# Substitutions in a minibinder against a DUF4399 domain-containing protein

The target is a bacterial DUF4399 domain-containing protein.

Target sequence: MRRLSLAIALTLSAATFATTSVVMAGETPAPDNAKAYFINLKDGDTVSSPVLIRFGLSGMGVAPSGTEAPNTGHHHLLIDAPALEGDALNEAIPVDAGHVHFGKGQTEASVTLTPGKHTLQLVLGDWSHIPHNKPVMSERITITVEPATQAKSP

Starting binder sequence: NIKLFREILRPIFQVNKTEEFRKLKEKYGVDDDIMDEVNEYLVILLMGNEEPNPEYKRMILKFFKSEETFEAFLKEFAELVRREMAKQ

Predicted structure:
Amino acid sequence: MRRLSLAIALTLSAATFATTSVVMAGETPAPDNAKAYFINLKDGDTVSSPVLIRFGLSGMGVAPSGTEAPNTGHHHLLIDAPALEGDALNEAIPVDAGHVHFGKGQTEASVTLTPGKHTLQLVLGDWSHIPHNKPVMSERITITVEPATQAKSP
Amino acid sequence: NIKLFREILRPIFQVNKTEEFRKLKEKYGVDDDIMDEVNEYLVILLMGNEEPNPEYKRMILKFFKSEETFEAFLKEFAELVRREMAKQ
């Protein structure tokens, strides 16, 4: 008991150092100035479905999945999904209805979304679909999708 | 395990670049738009530690004529990958 208190104090100091040196997201480097962003959408927009989404990237290049070139990645679109945090930043980005891979290096997509509010976020993945060590992500935005029109025009 | 995931994914991408794999995709009518998902599904199978998510499989199957077609394609694909891994 008597020496455990001293060890706890030292481990707290070491834990502080460990937290500053902890491996962040994946291991693939990204430039400090890399930024993903939505080109044609902003928080609060009202749009029609299918929604055209144009993927912006600065400070890095887009390459297909499986390409191990420095300062490259490919877009992933998060739809109604929570932001990737903790261990999820050091794993392959999920693939499901809320996580869409653009592994051919696509820089835009048209997505069908139900009427109502949806959240969108871009996350860049490395050659293996894992976020870079300094994650390259957009802001998370909310858009409103209008109800589908029922009328046909001649 | 991210290291094992990458060790398996790398030869999968090598196989994806081969003429033999191109012919395999043509044989089964495989849509290139689903290949990232198929590649990752195969990684999970080859890692052997866990079963792929059933929802993930159902999403992939929308791109195949049938589950039998997908499994037949996947068997041949896995064989190509095992051969590629053996070269290392």

None of these binders has been made or assayed; all structures and binding effects are predictions.

## Design 1: R6I/Y56S

R6I/Y56S comes out far behind the starting binder in the prediction. In binder helix 1, Arg6 forms salt bridges with the target's Glu27 and Asp126, lies against Trp127 and hydrogen-bonds to Ser128. Isoleucine offers only nonpolar contact, with target Trp127 and Ile130. In helix 4, Ser56 trades the tyrosine's packing against target Val95 for a hydrogen bond to its backbone, and the binder shifts. Lost charge pairing is a likely cost, though either substitution could contribute. The starting binder remains the current lead.

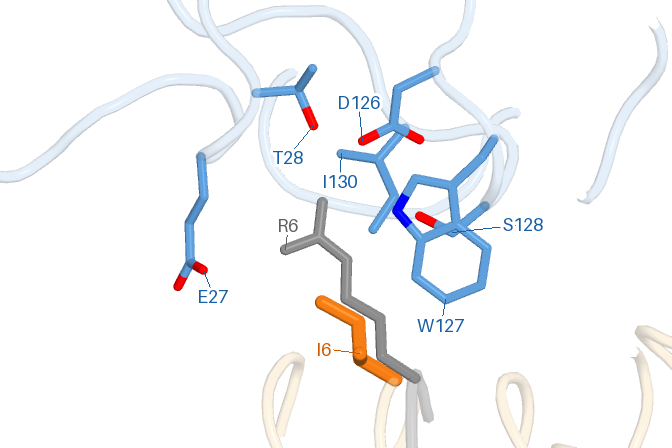
R6I, with the old side chain in gray, the new one in orange, and target residues including Glu27, Asp126 and Trp127 in blue. Only one of the repeated predictions is pictured each time, with dashes for its possible hydrogen bonds; the text counts only contacts that most of the models share.

## Design 2: R10L/F13L

The calculation strongly disfavors R10L/F13L, both in helix 1. In the current lead, Arg10 pairs with target Glu68 and leans on Trp127, while Phe13 covers target Ser65, Gly66 and Trp127. Leucine supplies neither a charge nor a flat ring, which may explain the loss. The variant cannot be placed reliably on the target, so its contacts are unknown.

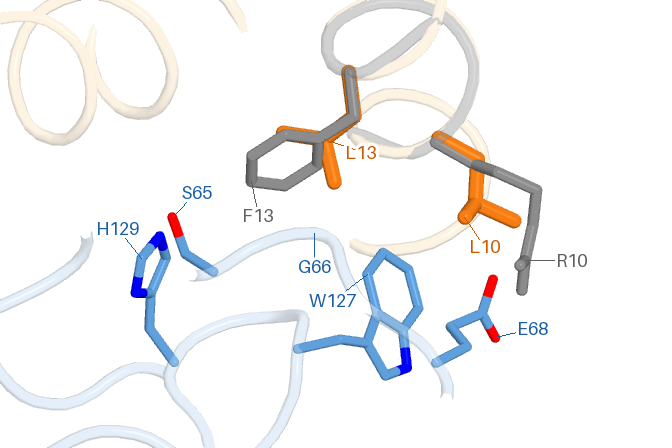
R10L/F13L overlaid on the earlier pose, beside target Ser65, Gly66, Glu68 and Trp127.

## Design 3: F5Y/M59I

With F5Y/M59I, computed binding goes up. Phe5 in helix 1 rests against target Ala92 and Ser128. Tyrosine keeps those contacts, reaches target Ile130 and adds a hydrogen bond to the Ser128 backbone. In helix 4, Met59 only grazes target Val95, and Ile59 grazes Val95 and Asp96. Adding a hydroxyl while preserving the ring seems the likelier source of the gain, but neither substitution is tested alone. Both carry forward into the current lead.

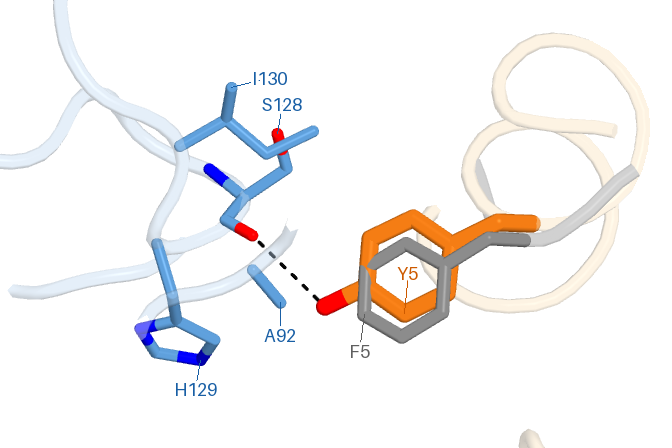
F5Y beside target Ala92, Ser128 and Ile130.

## Design 4: Y5R/D36E

Y5R/D36E ranks worse than the current lead. Arg5 retains the contact with target Ala92 and the bond to the Ser128 backbone, but loses the ring's packing against Ser128 and Ile130. In helix 3, Asp36 hydrogen-bonds to target Ser65 and His101 and touches His129. The longer Glu36 keeps only Ser65 of these partners and meets target Gly103 instead. Nearby contacts also change, with binder Leu9 leaving target Trp127.

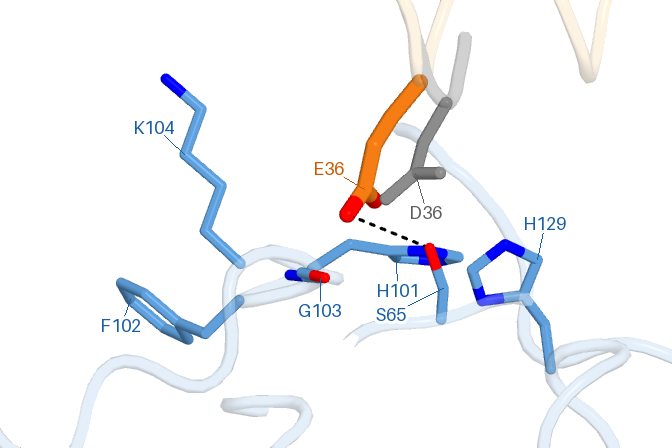
D36E among target Ser65, His101, Gly103 and His129.

## Design 5: R6K/L9F

R6K/L9F is computed to be highly unfavorable. Lys6 still pairs with target Glu27 and touches Trp127, but the links to Asp126 and Ser128 disappear. This suggests that positive charge alone cannot replace arginine's branched set of hydrogen-bond donors. One helical turn away, Phe9 keeps leucine's contacts with target Trp127 and Ser128 and adds His129, yet that wider reach does not rescue the design.

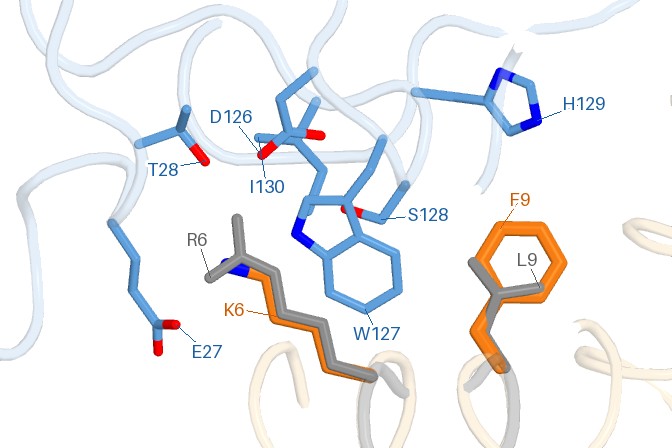
R6K/L9F with target Glu27, Asp126, Trp127, Ser128 and His129.

## Design 6: F13M/D33Y

Computed binding drops sharply with F13M/D33Y. Flexible methionine replaces the ring that lies against target Ser65, Gly66 and Trp127. In helix 3, tyrosine removes the charge that lets Asp33 pair with target Lys104. Either loss could matter, and the prediction yields no dependable arrangement from which to read new contacts.

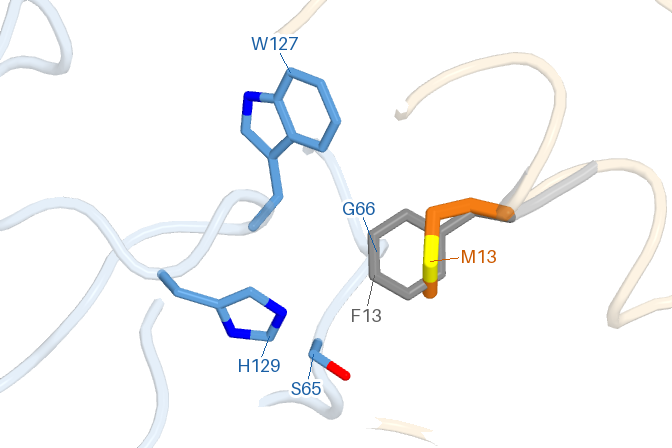
F13M superimposed on the earlier pose, near target Ser65, Gly66 and Trp127.

## Design 7: I2K/R10L

I2K/R10L ranks far worse than the current lead. Near the start of helix 1, Lys2 preserves isoleucine's contacts with target Asn90 and Ile130, adding a hydrogen bond to Asn90 and a salt bridge to Glu27. Leu10 still touches target Trp127 but cannot pair with Glu68, and binder Tyr5 loses its bond to the target backbone. The new polar contacts apparently fail to make up for these losses.

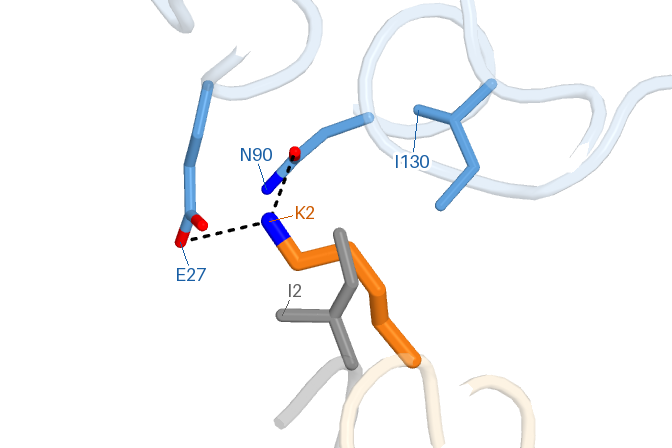
I2K near target Glu27, Asn90 and Ile130.

## Design 8: M35I/Y56F

M35I/Y56F is favored by the calculation. Position 35 in helix 3 has no persistent target contact as either residue, and Phe56 sits against target Val95 as tyrosine did, so the direct contacts do not explain the gain. Elsewhere, binder Asp36 gains a hydrogen bond to target His129 while losing its packing against His101. Binder Glu55 bonds to the backbone of target Ala97, and binder Ile59 settles against target Val95. The helices may therefore seat a little differently. This design becomes the current lead, carrying F5Y/M35I/Y56F/M59I.

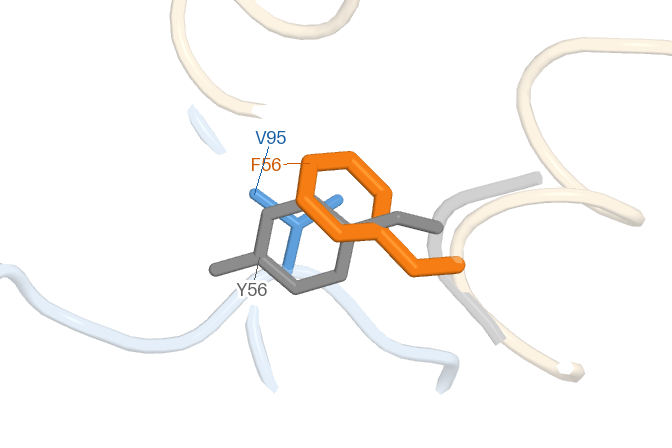
Y56F beside target Val95, with the earlier binder overlaid on the variant's pose.

## Design 9: R6H/L9Y

R6H/L9Y falls behind the current lead in the prediction. His6 maintains arginine's contact with target Trp127 and its hydrogen bond to Ser128, but this shorter, mostly neutral side chain makes no salt bridge to Asp126. Tyr9 adds packing and a hydrogen bond with target His129. Meanwhile the binder shifts and its Glu40 loses a bond to that same histidine, so the new bond may amount to an exchange.

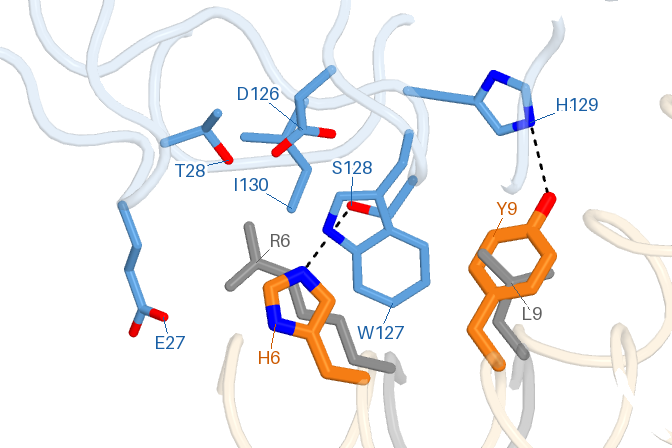
R6H/L9Y with target Asp126, Trp127, Ser128 and His129.

## Design 10: F13Y/E40I

F13Y/E40I leaves computed binding about level. Tyr13 preserves the ring contacts with target Ser65, Gly66 and Trp127 and adds hydrogen bonds to Ser65 and His129. In helix 3, Ile40 still touches target His129 but cannot hydrogen-bond to it as glutamate did, and the binder moves. A gain and a loss may cancel, or both substitutions may be nearly neutral. The current lead is kept.

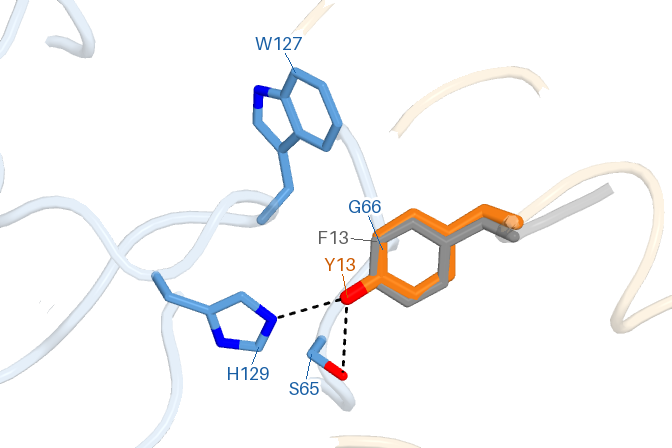
F13Y beside target Ser65, Gly66, Trp127 and His129.

## Design 11: L9V/E40K

L9V/E40K is heavily disfavored by the calculation. The smaller Val9 reaches target Trp127 but no longer Ser128. Lys40 reverses the charge and leaves target His129 for the backbone of Ile93. Binder Asp36 also loses its bond to His129, and binder Ile59 its packing against target Val95. A looser hold on the target loop bearing Ser128 and His129 is a plausible cause.

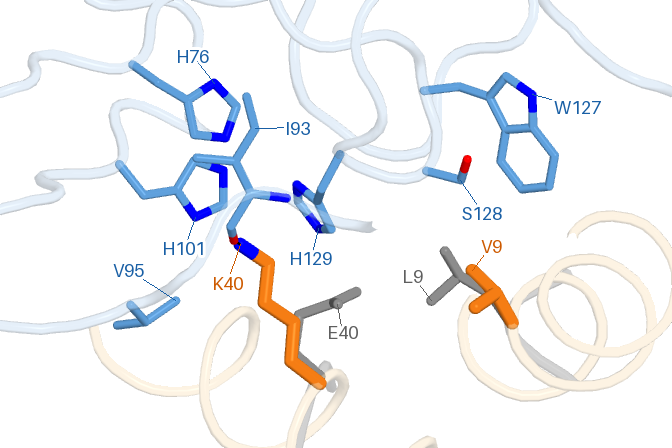
L9V/E40K with target Ile93, Trp127, Ser128 and His129.

## Design 12: F13N/D33E

For F13N/D33E, computed binding goes down. Small, polar Asn13 only brushes target Gly66 and Trp127, where phenylalanine laid a broad face. Glu33 keeps the negative charge, yet the salt bridge to target Lys104 fades to a marginal contact, and the binder shifts. Conserving a charge does not guarantee conserving its interaction.

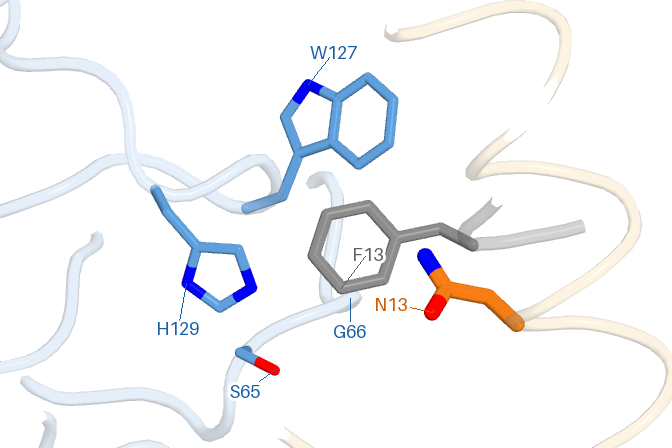
F13N near target Ser65, Gly66 and Trp127.

## Design 13: E40S/I59Y

The prediction puts E40S/I59Y far behind the current lead. Ser40 hardly reaches target His129, probably being too short to reproduce glutamate's hydrogen bond. The bulkier Tyr59 stays against target Val95 but gives up isoleucine's contact with Asp96. The binder also changes position, and the effects of the two substitutions cannot be separated.

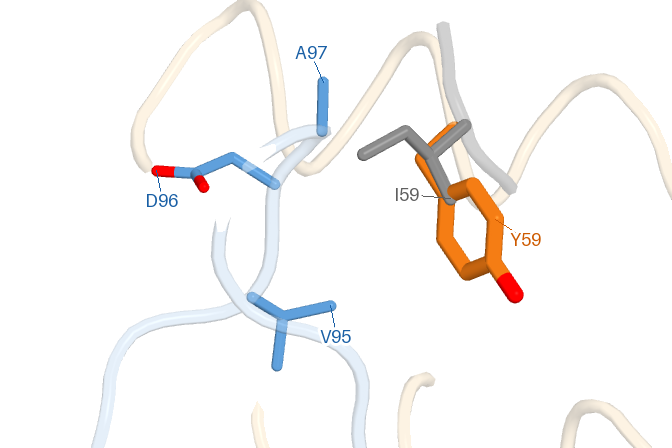
I59Y beside target Val95, Asp96 and Ala97.

## Design 14: Y5N/E7L

Y5N/E7L is computed to be very unfavorable. Asn5 merely skims target Ser128 and Ile130, losing tyrosine's contact with Ala92 and its backbone hydrogen bond. Position 7 in helix 1 has no lasting target contact before or after. New contacts from binder Ile2 and Arg6 to the target's Gly26–Thr28 stretch do not compensate. The missing ring is the more evident explanation, although Leu7 could act indirectly.

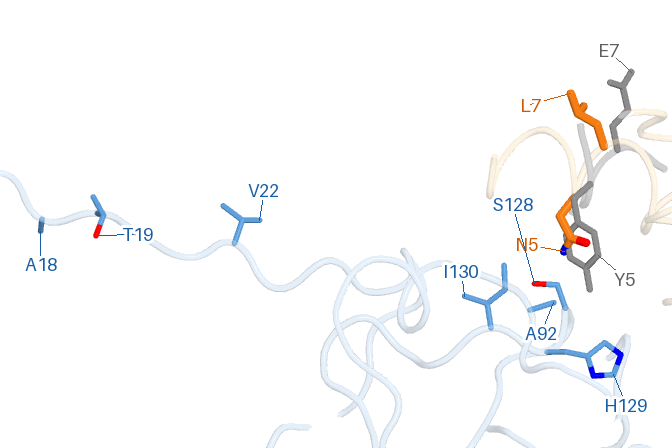
Y5N/E7L with target residues including Ala92, Ser128 and Ile130.

## Design 15: R10K/E40N

R10K/E40N ranks much worse than the current lead. Like arginine, Lys10 pairs with target Glu68 and lies against Trp127. Like glutamate, Asn40 touches and hydrogen-bonds to target His129. These contacts do not account for the result. The binder does shift, perhaps because shorter side chains reach the same partners only at a cost to the overall fit.

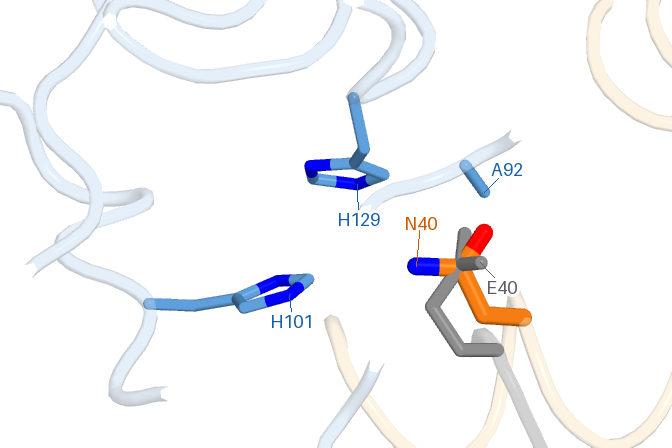
E40N near target Ala92, His101 and His129.

## Design 16: Y5R/D36E

Y5R/D36E, now applied to a lead containing M35I/Y56F, comes out far behind in the prediction. Arg5 again keeps the backbone bond but loses packing against target Ser128 and Ile130. Glu36 bonds to target Ser65 and His101 and touches Gly103, whereas aspartate bonded to Ser65 and His129. Binder Glu40 also loses hold of His129. The penalty is larger than in design 4, possibly because this lead depends more on that histidine.

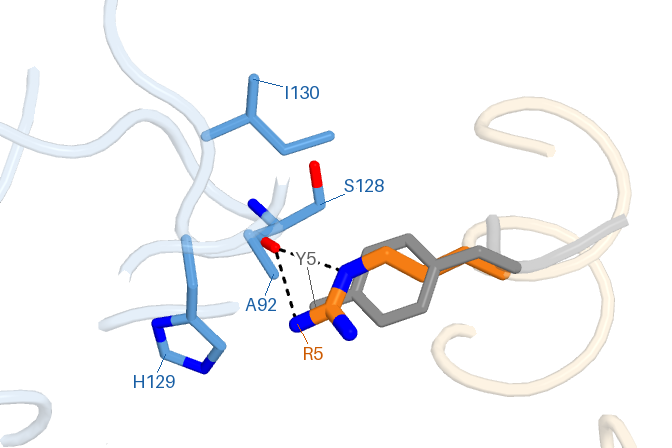
Y5R beside target Ala92, Ser128 and Ile130.

## What this target wants from a binder

The best binder overall is design 8, with F5Y/M35I/Y56F/M59I, which ranks far better than the start in the prediction.

Final sequence: NIKLYREILRPIFQVNKTEEFRKLKEKYGVDDDIIDEVNEYLVILLMGNEEPNPEFKRIILKFFKSEETFEAFLKEFAELVRREMAKQ

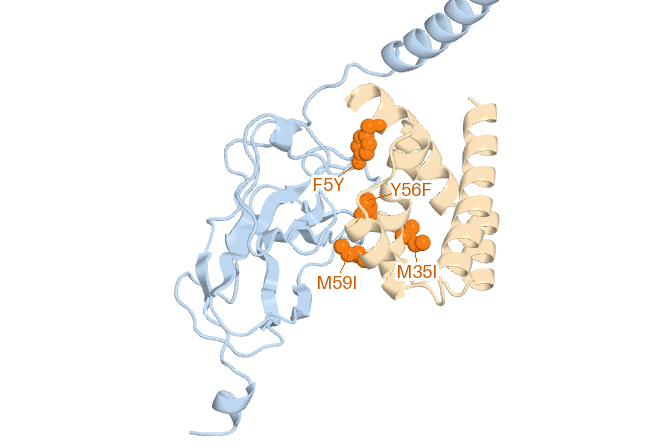
The whole final complex, with the target in pale blue, the binder in pale orange and side chains that differ from the start as orange spheres.

The final interface is modelled with confidence and centers on the target loop from Asp126 to Ile130. Because substitutions came in pairs, preferences at single positions are inferences.

In binder helix 1, the predictions favor arginines at 6 and 10, which pair with target Asp126 and Glu68 respectively and join binder Leu9 against target Trp127. They also favor tyrosine at 5, which combines ring packing with a bond to the backbone of target Ser128, and an aromatic ring at 13 over target Ser65, Gly66 and Trp127.

In helix 3, they favor acidic side chains of particular lengths: Asp33 for target Lys104, Asp36 for target Ser65 and His129, and Glu40 for target His129. In helix 4, nonpolar Phe56 and Ile59 suit target Val95. Binder Ile35 accompanies them without a steady contact of its own.

The calculations disfavor designs that replace either arginine, even with lysine, remove the ring at 5 or 13, resize Leu9, lengthen the aspartates, or shorten Glu40 or reverse its charge. A new contact is seldom predicted to pay off when established ones are lost along the way.